Notes on a minibinder for a bacterial O-acetyl-ADP-ribose deacetylase

The target was O-acetyl-ADP-ribose deacetylase from an unclassified bacterium, an enzyme that removes the acetyl group from O-acetyl-ADP-ribose. The sequence used may be one domain of the full protein. Every structure and every outcome below was computed; none was measured.

Target sequence: MGLQFIKGDITEIKADVIVNAANTELKHGGGVARAILLKGGKIIQEESDKIGWVDLGDFAITSAGNLKAKKIVHIPTIDYKNSKKISYSMLESVLIKVFSWCKENKMKSIALPLLGTGVVGLEKERAKEIIKKVARDFEDLDVMVVEK

The binder was a minibinder of 94 residues, largely helical.

Starting binder sequence: MDEEFEEEIEERLQELMERAEEKLEEFKESNEELKGYPDDDLFEALFAFFLFYLNHKYGGKEDFEEDLEEFIEEQKEDYGEPFEIIIEFGKQLL

The two are predicted to dock like this:
């Protein structure tokens, strides 16, 4: 298992997959999502608009535009329309889904932020414990957790 | 955020957002600076403020006003200059 905790700009990381902290509408207006859109280009938003909606606990995939990745995985942490947010249990469940998708699709590396630890308010150490727990079952996946 | 309060926080957040939806137009009539902003941007800012408030309240944290000043500074990058005005509206709904 290759699990690393890195301080840096996730938009500059080279990985097969970069994870976006999205909202359920995939409108990339702030935080990590805005940074991904600005660096990766408008194709990311155009593809997101075609998808339209992703429930909390699920994920969507777009191309990565100008980012150093093959794909972006969008994990919503906020549902503005229904006034809901990701929980710790949803975080664990969606990470299992995403890491399983990586395995099925021959992705060897993934970079992700500490999902849910900004506005949503999940505790950073608890989120890290969940990521570590899930990553143990995916030994062939290099996981980079990127914090600013 | 403590897991035992997740459901209560979610219920209160939904209630507060509903109140905001009902009263935003009246508030905007008395706050001309907000008229140029999309309602979605204002609701996203209110969402962030209500979560900050609820996480602070159920987290048993002290120094709410000091923590709020730091929160405002951090959020201005995402929500812009009228953030403080919309927070005053949000406070009225608590």
């Amino acid at each position: 298992m290759g699990l690393q905790f890195i301080k840096g700009d996730i938009t500059e990381i080279k990985a097969d997959v970069i994870v976006n902290a999205a909202n359920t509408e995939l409108k990339h207006g702030g935080g990590v999502a805005r940074a991904i859109l600005l660096k990766g280009g408008k194709i990311i938003q155009e593809e997101s608009d075609k998808i339209g909606w992703v429930d909390l606990g699920d994920f969507a995939i777009t191309s990565a535009g100008n980012l150093k990745a093959k794909k972006i995985v969008h994990i919503p942490t906020i549902d503005y329309k229904n006034s809901k947010k990701i929980s710790y249990s949803m975080l664990e469940s969606v990470l299992i889904k995403v890491f399983s998708w990586c395995k099925e699709n021959k992705m060897k590396s993934i970079a992700l932020p500490l999902l849910g630890t900004g506005v949503v308010g999940l505790e950073k150490e608890r989120a890290k414990e969940i990521i570590k727990k899930v990553a143990r079952d995916f030994e062939d996946l290099d996981v980079m957790v990127v914090e600013k | 955020m403590d897991e035992e309060f997740e459901e209560e926080i979610e219920e209160r957040l939904q209630e507060l957002m509903e109140r905001a939806e009902e009263k935003l137009e009246e508030f905007k009539e008395s706050n001309e600076e907000l008229k140029g902003y999309p309602d979605d941007d204002l609701f996203e800012a209110l969402f962030a403020f209500f979560l900050f408030y609820l996480n602070h309240k159920y987290g048993g944290k002290e120094d709410f006003e000091e923590d709020l000043e730091e929160f405002i500074e951090e959020q201005k990058e995402d929500y812009g200059e009228p953030f403080e005005i919309i927070i005053e509206f949000g406070k009225q709904l608590l």

The site on the target was built mostly from loops. One stretch ran from I78 to K85 and offered a hydrophobic residue (I78), an aromatic ring (Y80), a small polar residue (S83) and two lysines (K84, K85). Beside it lay the glycine loop G29 to G31, with E25 and K27 nearby, N23 on a strand, and the loop holding V119, V120 and G121. R34 and Y88 came from helices.

In the starting model, the binder's first helix placed E3 by the target's Y88 and R126, E10 by K84, and L13, Q14 and M17 over S83. Its second helix set E44 against Y80, F47 among I78, Y80 and S83, A48 against V119, and L51 against K85 and V119. The N55 side chain hydrogen-bonded to the backbone of V120. This was the first template; each design below was compared with the template of the moment.

1. The first design carried Q14K, on the binder's first helix. If Q14K were made, binding to the target would probably be untouched, so the template stayed as it was. Q14 had rested against the target's S83, and K14 only grazed it. E44 picked up a hydrogen bond to N23, while E10 lost its contact with K84. Position 14 probably sat too near the margin for its charge to matter much.

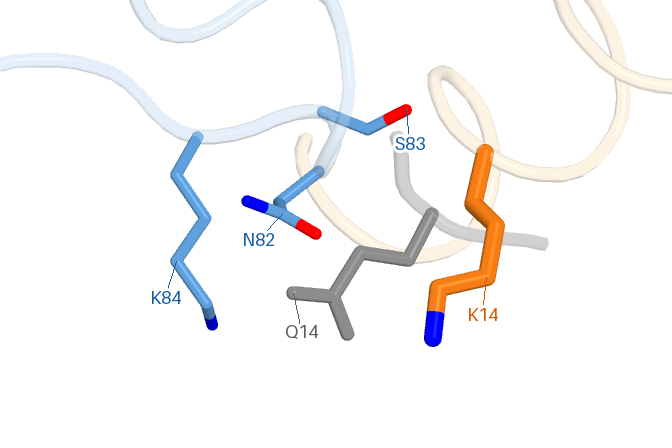
Close-up of Q14K, with the old side chain in gray, the new one in orange and the target's N82, S83 and K84 in blue. Only one of the repeated predictions is pictured each time, with dashes for its possible hydrogen bonds; the description keeps to bonds found in a majority of the models.

2. The next design carried D40H, on the second helix. D40H appears to improve predicted binding to the target, and it was carried into the template. D40 had made no lasting contact with the target; H40 lay against K27. Elsewhere E6 formed a salt bridge with K85, and E44 gained a hydrogen bond to N23 and contact with I78, though E10 let go of K84. The likely reason is that the histidine ring offered K27 a surface that the short acid had not.

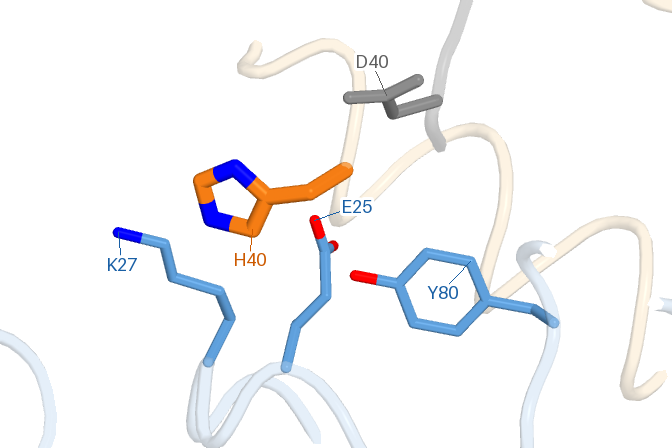
Close-up of D40H, with the target's E25, K27 and Y80.

3. This design carried A48L, one turn of helix beyond E44. Scoring A48L suggests better predicted binding to the target, and the leucine joined D40H in the template. The contacts only partly account for it. A48 had sat against V119, whereas L48 touched I78 and V119 lightly. F71, on the binder's third helix, came to rest on V119 as L51 left it. A larger hydrophobic side chain may suit this greasy patch, but that remains an inference.

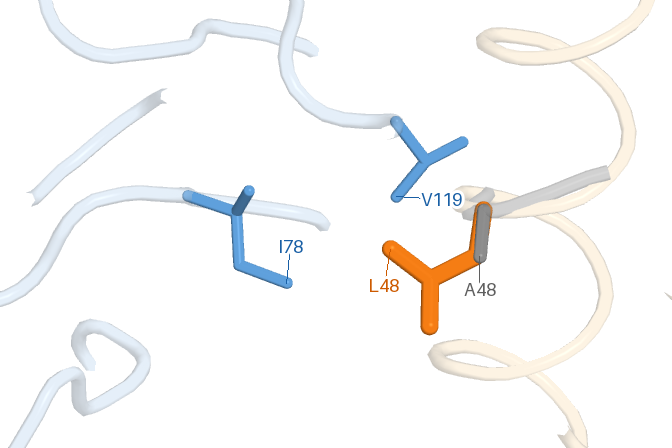
Close-up of A48L, with the target's I78 and V119.

4. This design carried F71Y, on the third helix. If F71Y were made, predicted binding to the target would probably be untouched, and the template kept its phenylalanine. Both rings lay against V119, and with Y71 in place L48 also settled on I78 and V119. The shared aromatic ring probably explains the tie, with the added hydroxyl finding no partner on the target.

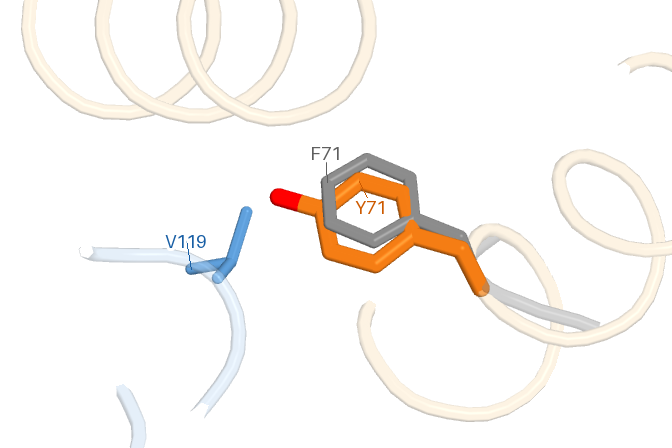
Close-up of F71Y, with the target's V119.

5. Q14K was tried again, now beside H40 and L48. Q14K appears to have no effect on predicted binding to the target, and Q14 was retained. Glutamine and lysine alike made only slight contact with S83, which fits a position where little is at stake.

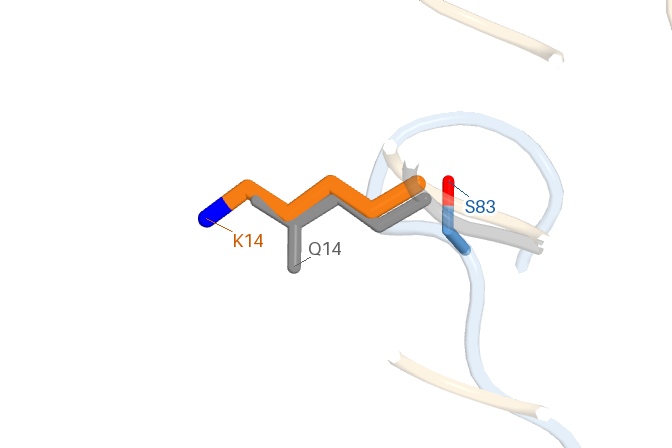
Close-up of Q14K on the later template, with the target's S83.

6. This design carried D2E, in the loop before the first helix. Scoring D2E suggests unchanged predicted binding to the target, and D2 stayed. Neither acid held a steady contact with the target. The replacement kept the charge and added only a little length, so a tie was unsurprising.

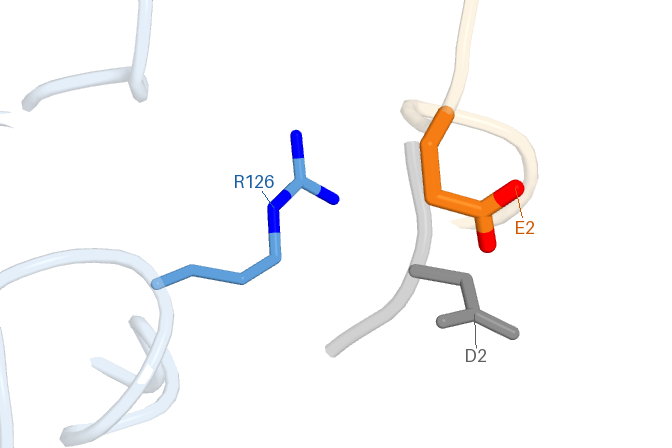
Close-up of D2E, with the old binder laid onto the new pose and the target's R126 drawn.

7. This design carried S30E + N55R, at the first and second helices. If S30E + N55R were made, predicted binding to the target would probably be untouched, and neither replacement was kept. Residue 30 made no steady contact before or after. N55 had hydrogen-bonded to the backbone of V119; R55 did so to V119 and V120 and lay against G121, but its positive charge came close to K85. E10 also gained a salt bridge with K85. The crowding of like charges may have offset the new contacts.

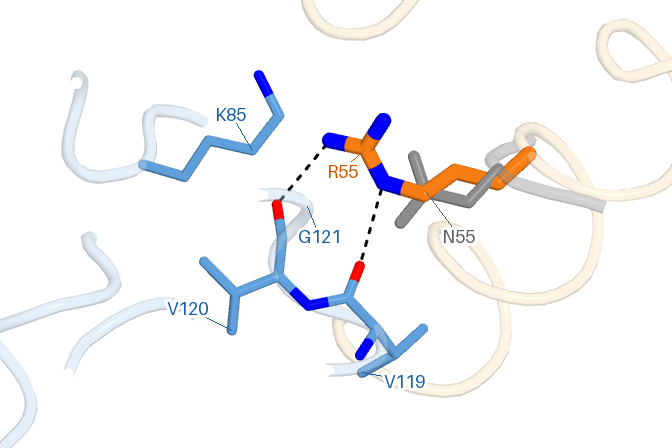
Close-up of N55R from the paired design, with the target's K85, V119, V120 and G121.

8. This design carried Y79H, on the third helix. Y79H appears to impair predicted binding to the target severely, and the template kept Y79. The tyrosine had lain over G29 and G30, and H79 made no steady contact with the target at all. F43 came away from Y80, and E44 lost its hydrogen bond to N23. The smaller, more polar histidine ring was probably a poor substitute against the bare glycine loop.

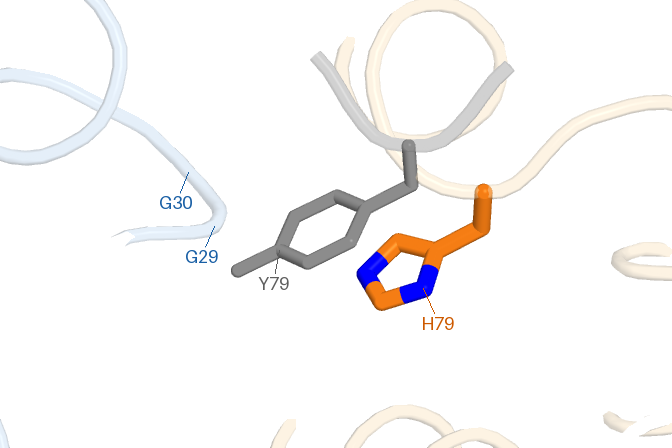
Close-up of Y79H, with the target's G29 and G30.

9. This design carried E44R, on the second helix. Scoring E44R suggests poorer predicted binding to the target, and E44 stayed. The glutamate had hydrogen-bonded to N23 and rested on I78 and Y80. R44 kept Y80 and formed a salt bridge with E25, but lost N23 and I78. H40 also left K27, and E10 lost its salt bridge with K84. Reversing the charge near lysines was probably a bad trade, even with a new acidic partner.

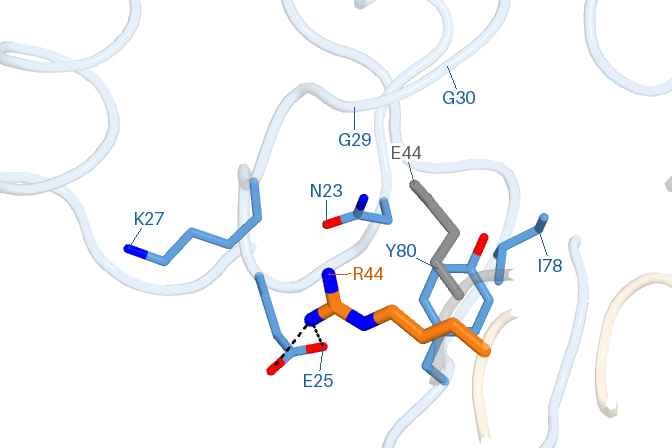
Close-up of E44R, with the target's N23, E25, K27, G29, G30, I78 and Y80.

10. This design carried L13A + N55R, on the first and second helices. If L13A + N55R were made, predicted binding to the target would probably be improved, and both replacements entered the template. L13 had sat on S83, which A13 only brushed. R55 hydrogen-bonded to the backbones of V119 and V120, where N55 had reached V119 alone, though it again came near K85. E6 and E10 gained contacts with K85. N55R had brought no gain alongside S30E, and L13A was not tested alone, so the credit cannot be divided.

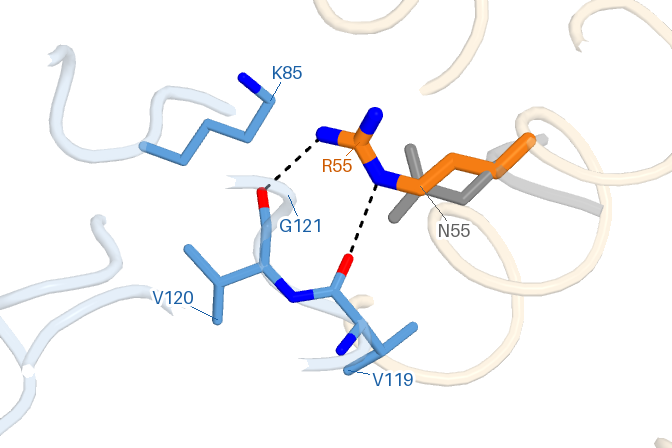
Close-up of N55R from the design that also carried L13A, with the target's K85, V119, V120 and G121.

11. Q14K came up once more, on the template now holding A13 and R55. Q14K appears to have no effect on predicted binding to the target, and Q14 remained. Both side chains lay against S83, a small residue that probably has little preference between two long polar neighbors.

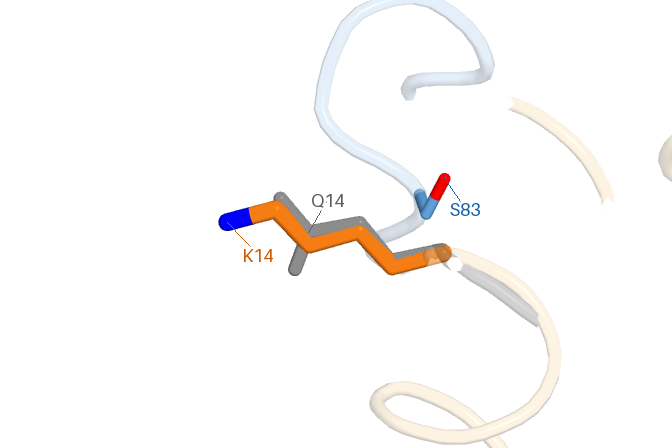
Close-up of Q14K on the template with A13 and R55, with the target's S83.

12. This design carried D2E + Y53H, the second replacement being on the second helix. Scoring D2E + Y53H suggests unchanged predicted binding to the target, and the template kept D2 and Y53. E2 formed a salt bridge with R126 that D2 had not made, while residue 53 had no steady contact in either form. One salt bridge at the edge was probably worth little.

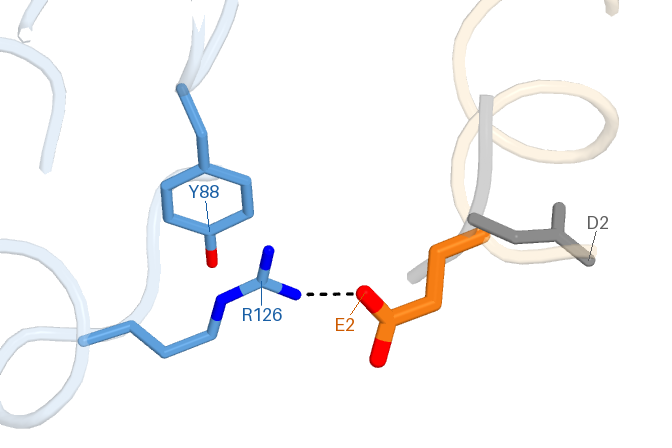
Close-up of D2E from the paired design, with the target's Y88 and R126.

13. This design carried D2E alone. If D2E were made, predicted binding to the target would probably be untouched, and D2 stayed. The salt bridge with R126 appeared again, again without a gain, which supports the view that this contact counts for little.

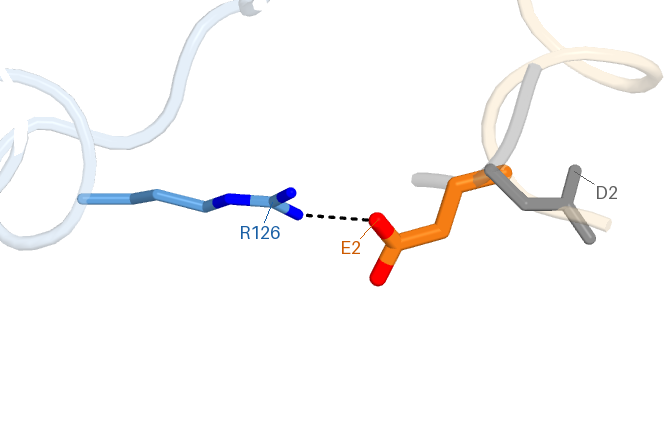
Close-up of D2E alone, with the target's R126.

14. This design carried F52M, on the second helix. F52M appears to have no effect on predicted binding to the target, and F52 was kept. Phenylalanine and methionine both rested on V119. Either is a sizable hydrophobic side chain, and that was probably enough here.

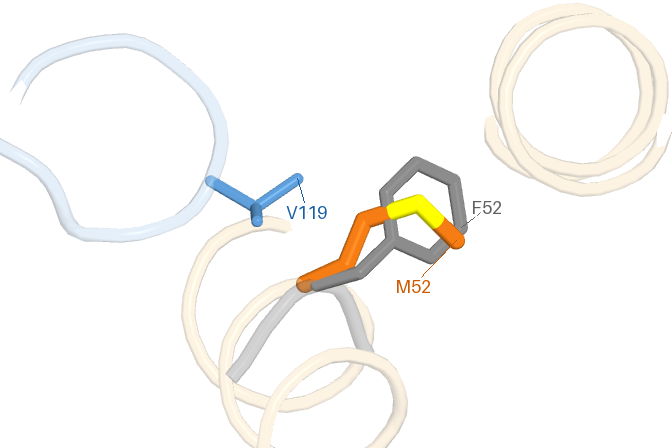
Close-up of F52M, with the target's V119.

15. This design carried F43M, also on the second helix. Scoring F43M suggests unchanged predicted binding to the target, and F43 was kept. F43 had lain against Y80, which M43 merely grazed. H40 moved onto Y80, which may have made up the difference. F52 left V119, and D78 exchanged R34 for G31.

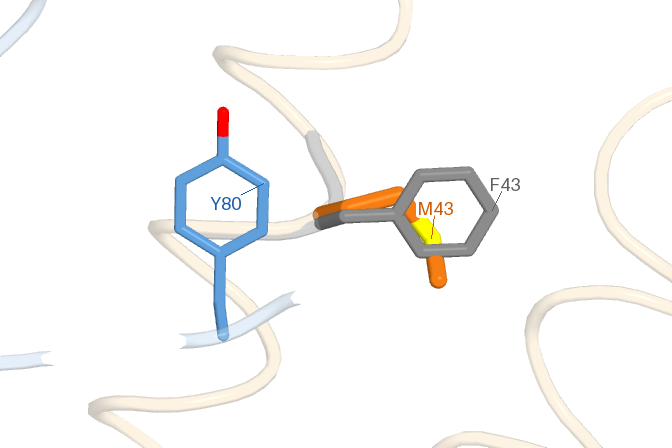
Close-up of F43M, with the target's Y80.

16. This design carried F47I, at the middle of the second helix's contact face. If F47I were made, predicted binding to the target would probably be severely compromised, and F47 stayed. The phenylalanine had touched I78, Y80, S83 and K84; I47 kept all but K84. Around it, E10 lost K85, F52 lost V119 and D78 lost G30. The smaller, non-aromatic side chain probably filled this pocket of contacts less well.

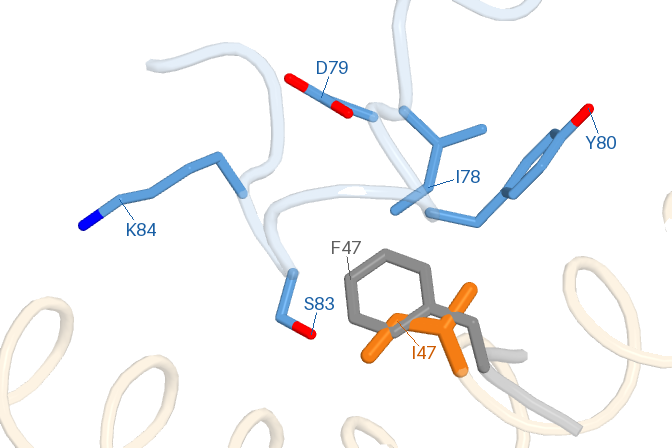
Close-up of F47I, with the target's I78, D79, Y80, S83 and K84.

The best design was therefore the template from design 10, carrying D40H, A48L, L13A and N55R. It was predicted to bind far better than the starting binder, with a confidently modelled interface.

Final binder sequence: MDEEFEEEIEERAQELMERAEEKLEEFKESNEELKGYPDHDLFEALFLFFLFYLRHKYGGKEDFEEDLEEFIEEQKEDYGEPFEIIIEFGKQLL

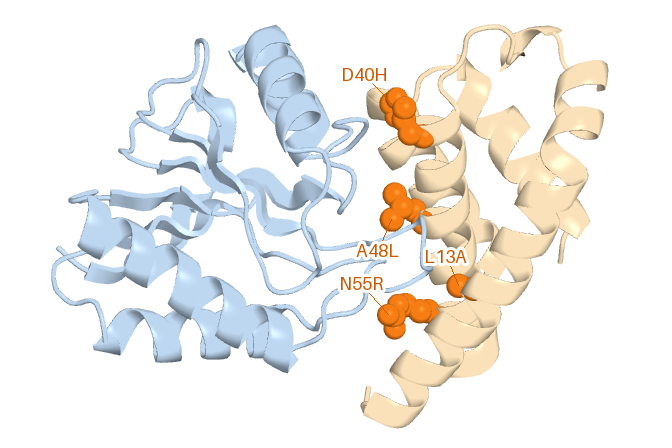
The whole final complex, with the target in pale blue, the binder in pale orange and the side chains that differ from the start as orange spheres.

What this target wants, as far as the predictions go, is a hydrophobic and aromatic core edged with acids. Phenylalanine is favored at 47, among I78, Y80, S83 and K84, and tyrosine at 79, over G29 and G30; replacing either with the smaller side chain tried was very costly. Glutamate suits 44, where it reaches N23, and arginine there should be avoided. Around V119, leucine was favored over alanine at 48, while 71 accepted phenylalanine or tyrosine and 52 phenylalanine or methionine. Position 43, by Y80, also took either phenylalanine or methionine.

Histidine was favored over aspartate at 40, beside K27. In the final model E6 and E10 pair with the lysines K84 and K85, which makes acids a sensible choice there, though neither position was varied. Arginine at 55 can hold the V119 and V120 backbone, but its benefit was seen only together with L13A. Positions 2 and 14 tolerated their replacements without gain, so effort is better spent on the core.